# Side-chain replacements in a nanobody against a putative Rho GTPase

The target was a putative eukaryotic Rho GTPase.

Target sequence: MKTIKCTVLGDGGVGKTSLIVTYTTDVFPDEYIPTCIIDFSKIVLIEKTPVDLKLCDFAKYTDYDRINRLIYQNTDVFVLCFSLVSHTSLDNIVTKWKPEVAYNFPNVPCLLVGTKLDLKYDKNTINKLTTKATHVITTEEGLDAAKSIGAYRYIECSALSQVNLENVFNEAIKIVLAQKSNN

Starting nanobody, numbered sequentially along the chain: QVQLQESGGGLVQPGGSLRLSCAASGFTLIIETMGWFRQAPGKEREFVAASSRSDGSTNYADSVKGRFTISTDNAKNTVYLQMNSLNSGDTAVYYCAATRFIVIFLPRPKWYDYWGQGTQVTVSS

This is the structural model for those sequences.
Amino acid sequence: MKTIKCTVLGDGGVGKTSLIVTYTTDVFPDEYIPTCIIDFSKIVLIEKTPVDLKLCDFAKYTDYDRINRLIYQNTDVFVLCFSLVSHTSLDNIVTKWKPEVAYNFPNVPCLLVGTKLDLKYDKNTINKLTTKATHVITTEEGLDAAKSIGAYRYIECSALSQVNLENVFNEAIKIVLAQKSNN
Amino acid sequence: QVQLQESGGGLVQPGGSLRLSCAASGFTLIIETMGWFRQAPGKEREFVAASSRSDGSTNYADSVKGRFTISTDNAKNTVYLQMNSLNSGDTAVYYCAATRFIVIFLPRPKWYDYWGQGTQVTVSS
Repeated sequence: MKTIKCTVLGDGGVGKTSLIVTYTTDVFPDEYIPTCIIDFSKIVLIEKTPVDLKLCDFAKYTDYDRINRLIYQNTDVFVLCFSLVSHTSLDNIVTKWKPEVAYNFPNVPCLLVGTKLDLKYDKNTINKLTTKATHVITTEEGLDAAKSIGAYRYIECSALSQVNLENVFNEAIKIVLAQKSNN
Repeated sequence: QVQLQESGGGLVQPGGSLRLSCAASGFTLIIETMGWFRQAPGKEREFVAASSRSDGSTNYADSVKGRFTISTDNAKNTVYLQMNSLNSGDTAVYYCAATRFIVIFLPRPKWYDYWGQGTQVTVSS
């Protein structure tokens, strides 16, 4: 059975830990989970092929390049997360997260994931963003960012409602398997 | 790294039907959306139909709704366009297109990474 390491990156508060916990346990966590470095494992069937998926969530010590490189070791695919209700989190994908992994791991594929899809169409959220002179991130804005960073996929998901939650990790696995098969 | 090959074009009388096929080869696992565009002489390439591989969602241009049907055979990495009730306005070169993104409701050529060579469909008046 093949083991695939998927490292989930992105700003604090975009919901990386909620995404991983809900995916692995089927239960959305009710409270903020302060995490250091978390390793999760799940066996996933992709077209009847079992895969041991190892998920790595990033801790609050992201300011140290040496520690970051240790966390990233042996990553087969990066999942770069931003919040669909935070332009800063998307800007940081383009200016911080993608450049860091591209510099150190240029041959490792990445996916771009817009989280909190449940809030993208929530009227209270839209009104709050308009009051702050900003807006929800459109699908076209996410696609433009995904093209600019060379992401293999762009997926909008919600850990709360579980919309596209499995698809994020299924697509991550598929890309790794395809690269290893000489196609 | 993905190649697309269209077939099934040709000459048909008004009211007739044609079925176009497009087979993908190479690194096909990255393909998420496959679709069809067409280009008549002197006009820009326009969207016809698209299908998402992950959920089977489809979208059609208003000018072909109810007459054209897109379908897929994922085992063969093939997409089909069944064209019924053809009229002279359907005369064009039909292009198969594919992309790694879900863009079935964003019907612009800029979102598609891979293109076939095109197949001519002519509806005689």

All structures and effects on binding were computed, not measured, and rested on a prediction model's assessment of the interface.

## Round 1

With valine in place of Ile30 and glycine in place of Glu32, both in CDR1, the binder's predicted hold was looser than that of the starting design, the first reference. Ile30 had packed against target Tyr152 and made a backbone hydrogen bond to target Arg153, while Glu32 had sat near the like-charged target Glu171. The variant could not be placed reliably, leaving the cause open.

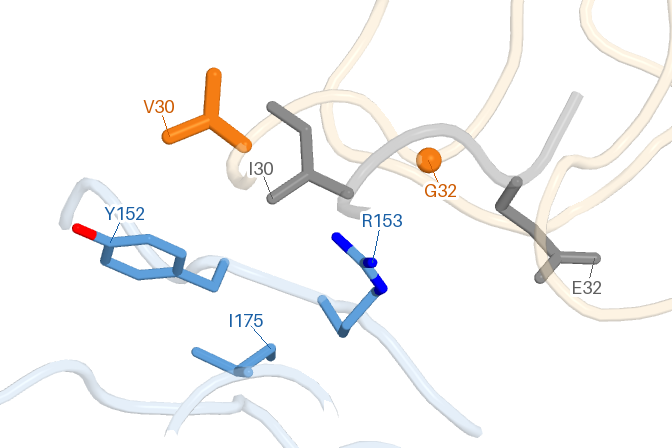
Valine in place of Ile30 and glycine in place of Glu32 near target Tyr152 and Arg153, with old side chains gray, new ones orange and target residues blue. Only one of the repeated predictions is pictured each time, with dashes for its possible hydrogen bonds; the text counts only contacts that most of the models share.

## Round 2

When isoleucine went in place of Leu106 and valine in place of Trp111, predicted affinity fell. Both original CDR3 residues had rested on target Glu140, and the tryptophan also covered target Leu143 and Lys147. Losing its broad ring may have mattered, but the new pose was uncertain and neither replacement was isolated.

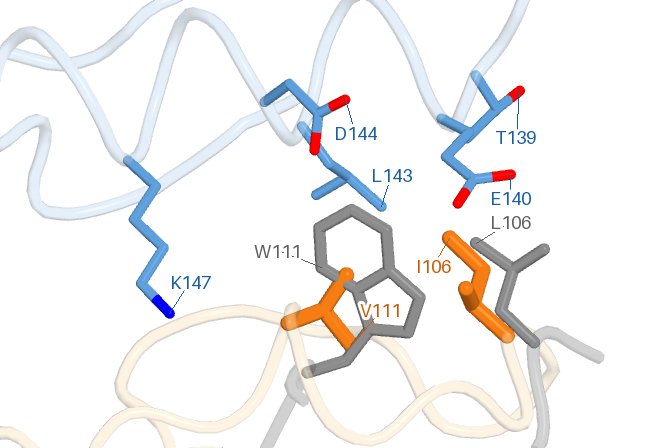
Isoleucine in place of Leu106 and valine in place of Trp111, by target Glu140, Leu143 and Lys147.

## Round 3

Against the reference, tryptophan in place of Glu32 conferred diminished binding in the model. It removed the possible repulsion from target Glu171 but gave no dependable pose. Any benefit from losing the charge was perhaps outweighed by the bulk.

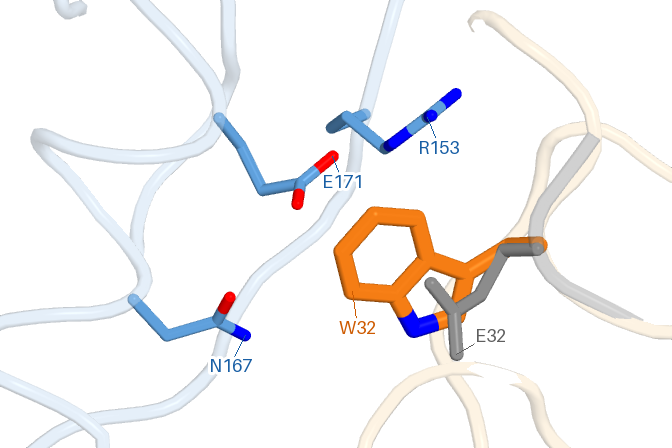
Tryptophan in place of Glu32, laid onto the reference pose near target Arg153, Asn167 and Glu171.

## Round 4

The variant with aspartate in place of Leu29 showed improved predicted binding and became the reference. This CDR1 position still packed on target Ala178 but lost its backbone hydrogen bond to target Arg153. The contacts did not explain the gain.

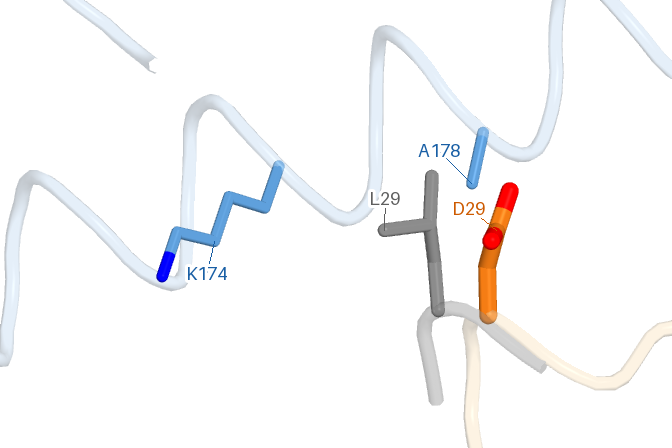
Aspartate in place of Leu29, beside target Lys174 and Ala178.

## Round 5

With isoleucine in place of Trp111, the complex was predicted to form far less readily. In the reference, the tryptophan lay across Glu140, Leu143, Asp144 and Lys147 of a target helix. The variant found no settled pose, suggesting that a small, branched side chain could not substitute for a ring there.

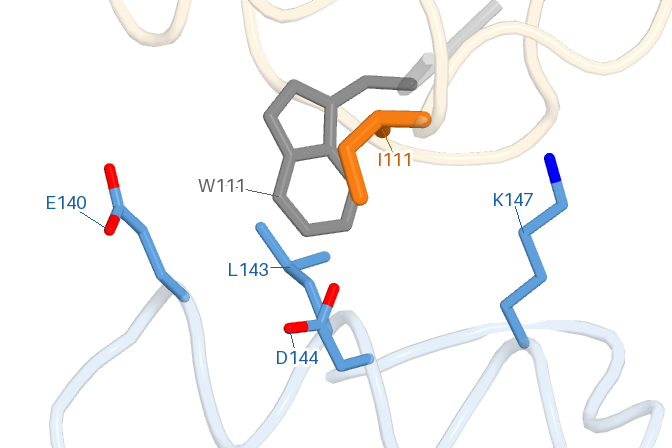
Isoleucine in place of Trp111, with target Glu140, Leu143, Asp144 and Lys147.

## Round 6

With serine in place of Thr99 and leucine in place of both Arg108 and Trp111, the modelled hold was far looser than the reference's. Within CDR3, Thr99 had made no lasting contact and Arg108 had only grazed target Glu140. No reliable pose emerged; the loss of the ring at 111 was a plausible cause, given round 5.

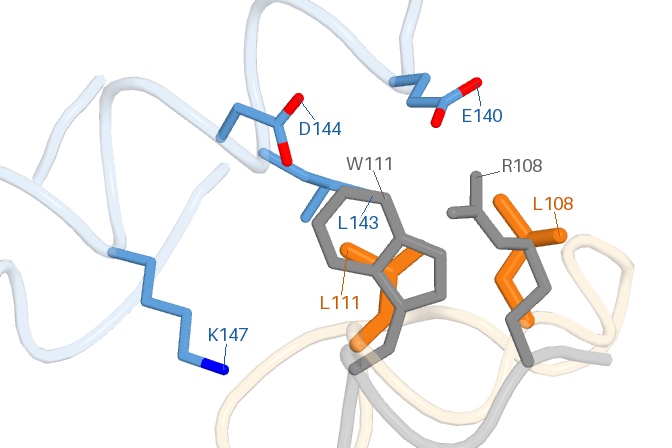
Leucine in place of both Trp111 and Arg108, near target Glu140, Leu143 and Asp144.

## Round 7

When the binder took leucine in place of Phe27, isoleucine in place of Phe101 and arginine in place of Lys110, computed affinity fell sharply. Phe27 in CDR1 had touched target Ala178 and Asn182, and Phe101 in CDR3 had nestled among target Leu143, Ala146, Lys147, Arg153 and Tyr154. Lys110 had formed a salt bridge with target Asp144 and a backbone hydrogen bond to target Lys147. The pose became uncertain although hydrophobicity and charge were conserved, hinting that shape mattered.

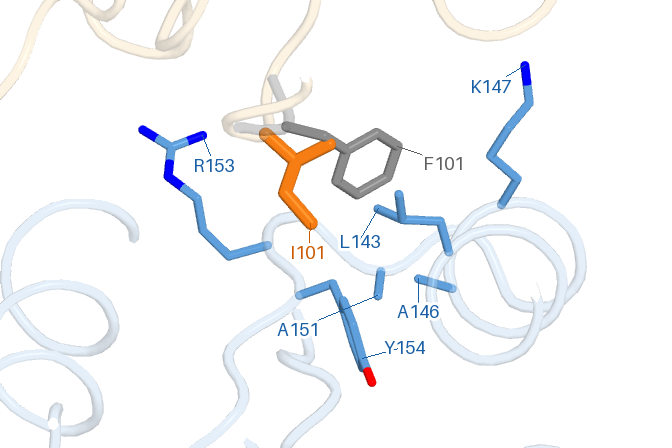
Isoleucine in place of Phe101, overlaid on the reference pose among target Leu143, Lys147 and Tyr154.

## Round 8

Tyrosine in place of Phe27, glutamate in place of Asp29 and asparagine in place of Phe101 conferred greatly diminished predicted binding. Positions 27 and 29 had both leaned on target Ala178. A small, polar asparagine probably suited the nonpolar packing of Phe101 poorly, but three simultaneous changes and an unresolved pose left this unproven.

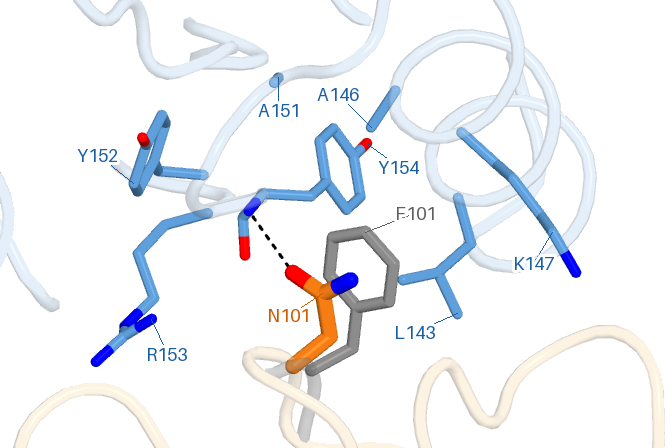
Asparagine in place of Phe101, with target Leu143, Ala146, Arg153 and Tyr154.

## Round 9

The variant with phenylalanine in place of Leu106 showed essentially unchanged predicted binding and was not kept. The ring reached beyond target Glu140 to Thr139 and Leu143, and binder Phe27 picked up target Gln179. However, binder Trp111 lost its packing on target Lys147, which may have offset these additions.

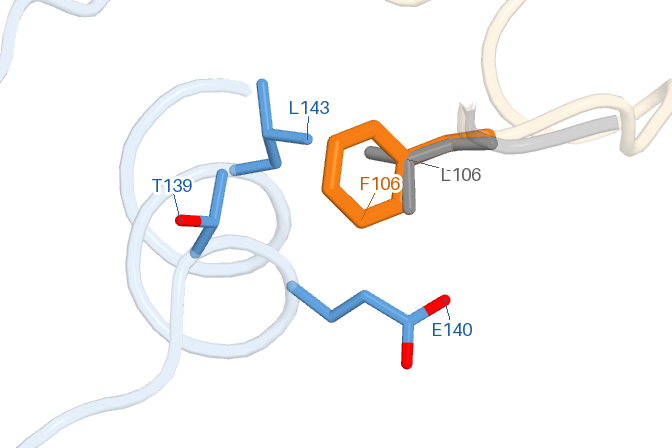
Phenylalanine in place of Leu106, beside target Thr139, Glu140 and Leu143.

## Round 10

With leucine in place of Phe27 and proline in place of Arg100, the complex was expected to form less readily. Arg100 in CDR3 had hydrogen-bonded to the backbone of target Ala151, packed on target Tyr152 and made a backbone hydrogen bond to target Arg153. Proline constrains the backbone and lacks an amide hydrogen, so it may have upset this arrangement. The pose was unclear, and losing the Phe27 ring could also have contributed.

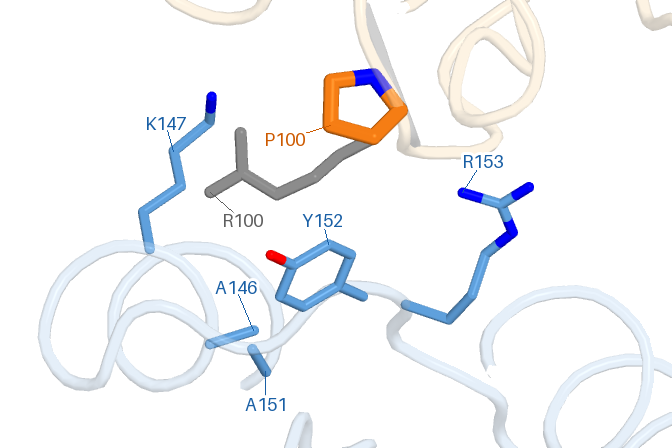
Proline in place of Arg100, near target Ala151, Tyr152 and Arg153.

## Round 11

Threonine in place of Phe27, asparagine in place of Asp29 and glutamate in place of Arg100 left the predicted hold far looser. Threonine offered less surface to target Ala178 and Asn182, and glutamate could not donate arginine's hydrogen bond to target Ala151. Without a trustworthy pose, the contributions remained unknown.

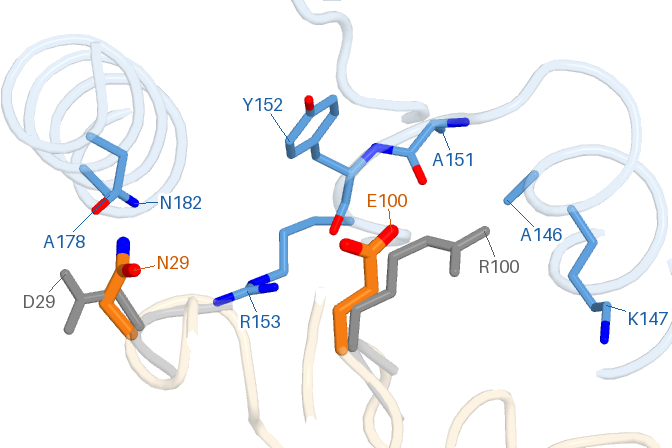
Glutamate in place of Arg100 and asparagine in place of Asp29, superposed on the reference pose by target Ala151, Tyr152 and Ala178.

## Round 12

When alanine went in place of Leu106 and leucine in place of Asp113, modelled affinity fell. Leu106 had packed against target Glu140, whereas Asp113, also in CDR3, had only brushed target Lys147. Alanine may have been too short to keep that packing, though the variant's placement was too doubtful to tell.

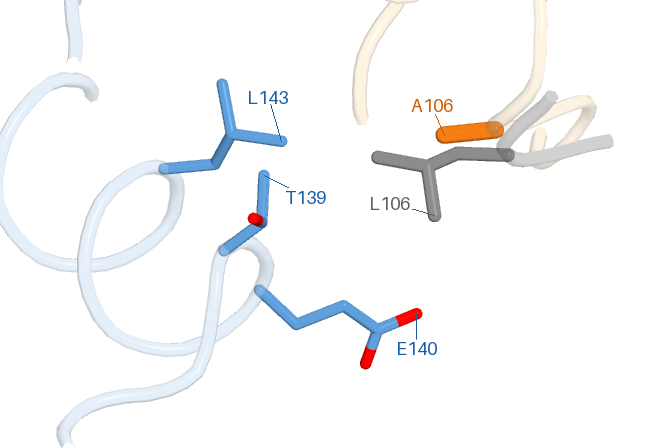
Alanine in place of Leu106, with target Thr139, Glu140 and Leu143.

## Round 13

Leucine in place of Arg100 conferred no appreciable change in predicted binding, so the reference stayed. Leucine kept the packing on target Tyr152 and the backbone bond to target Arg153, but not the bond to target Ala151. Target Lys147 gained a salt bridge with binder Asp113 and lost its backbone bond with binder Lys110. Position 100 thus seemed to depend more on packing and backbone geometry than on positive charge.

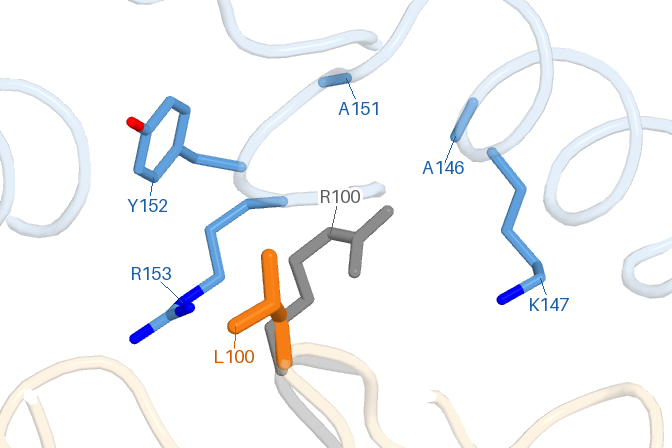
Leucine in place of Arg100, beside target Ala151, Tyr152 and Arg153.

## Round 14

The variant with tyrosine in place of both Leu106 and Trp111 and phenylalanine in place of Tyr112 showed improved computed binding and became the reference. Tyr106 spread over target Thr139, Glu140 and Leu143. Tyr111 no longer packed on target Glu140 or Lys147, but still covered Leu143 and Asp144 and added hydrogen bonds to Asp144 and the Glu140 backbone. Binder position 112 had no stable contact before or after, while Phe27 gained target Gln179.

Tyrosine's ring and hydroxyl plausibly suited this partly nonpolar, partly acidic helix. Similar packing at 106 had been neutral in round 9, which pointed toward Tyr111 without isolating it.

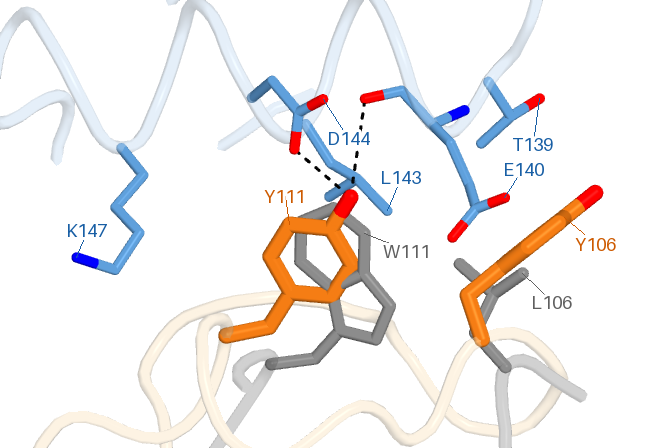
Tyrosine in place of both Trp111 and Leu106, with target Thr139, Glu140, Leu143 and Asp144.

## Round 15

With tyrosine in place of Phe27, glutamine in place of Ile30 and tryptophan in place of Arg108, the complex was predicted to form much less readily. In the new reference, Arg108 made a salt bridge with target Glu140, which tryptophan could not supply. The other replacements added polarity where the binder had packed on target Ala178 and Tyr152. Any of these could have hurt, and no clear pose distinguished them.

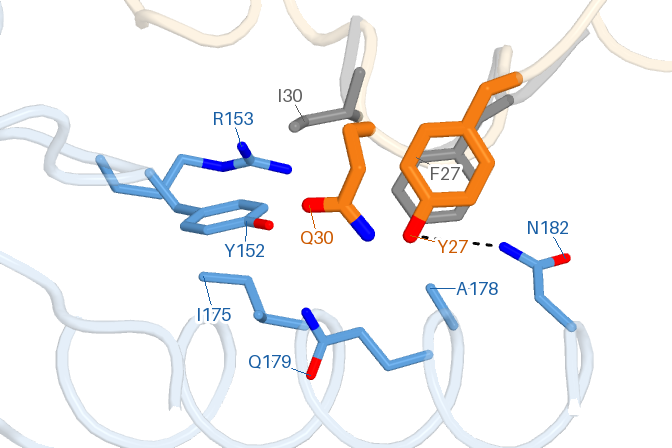
Tyrosine in place of Phe27 and glutamine in place of Ile30, near target Tyr152, Ala178 and Asn182.

## Round 16

With phenylalanine in place of Asp29 and leucine in place of both Arg108 and Tyr111, the computed hold was much looser than the reference's. Asp29 had touched only target Ala178. The leucines could provide neither the salt bridge to target Glu140 nor tyrosine's hydrogen bonds, a likely cost, although the variant could not be positioned with confidence.

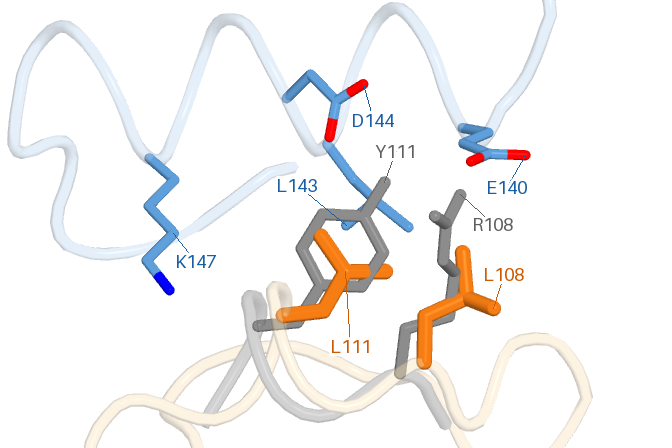
Leucine in place of both Tyr111 and Arg108, by target Glu140, Leu143 and Asp144.

## Round 17

When phenylalanine went in place of Asp29 and threonine in place of Ile104, predicted affinity rose greatly, and the variant became the reference. Phe29 kept the contact with target Ala178 and extended it to Lys174 and Ile175 on the same helix, while binder Phe27 lost target Gln179. Position 104 in CDR3 made no persistent contact in either form.

The ring's wider nonpolar packing was the likelier explanation, though an indirect effect of Thr104 could not be excluded. Phe29 had also appeared in round 16, where the two leucines presumably overwhelmed any benefit.

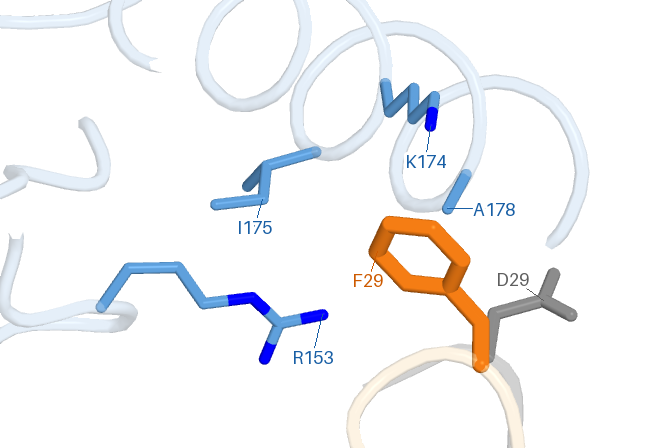
Phenylalanine in place of Asp29, beside target Lys174, Ile175 and Ala178.

## The resulting design

The round 17 variant was the best overall, with far better predicted binding than the start. It carried the new residues Phe29, Thr104, Tyr106, Tyr111 and Phe112, and its interface was modelled with confidence.

Final sequence: QVQLQESGGGLVQPGGSLRLSCAASGFTFIIETMGWFRQAPGKEREFVAASSRSDGSTNYADSVKGRFTISTDNAKNTVYLQMNSLNSGDTAVYYCAATRFIVTFYPRPKYFDYWGQGTQVTVSS

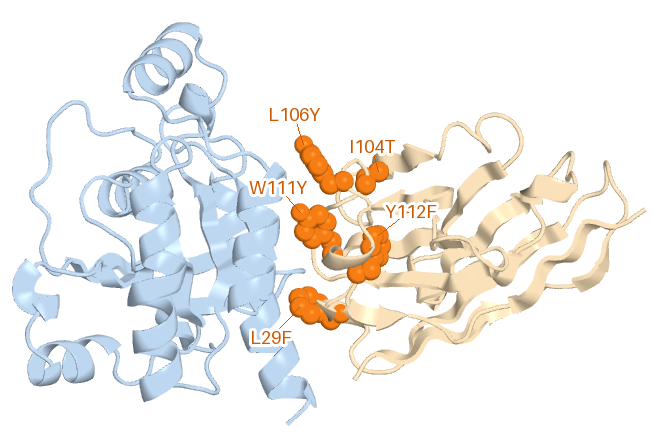
The whole final complex, with the target pale blue, the binder pale orange and side chains that differ from the start as orange spheres.

## What the predictions favored

In CDR1, the predictions favored phenylalanines at 27 and 29 against the target helix around Ala178. Binder positions 30 and 100 combined packing on target Tyr152 with backbone bonds to target Arg153, and either arginine or leucine served at 100. Next to them, Phe101 fitted between target helix and strand, with binder Val103 also touching target Leu143.

Along the target's acidic helix, the preferred binder had tyrosines at 106 and 111, with Arg108 and Lys110 paired to target Glu140 and Asp144, respectively.

The clearest thing to avoid was an aliphatic residue at 111, followed by tryptophan at 32. Variants that replaced Phe27, Ile30, Phe101 or Arg108, or put proline or glutamate at 100, were also predicted to bind worse, though these replacements were only tried in combination with others.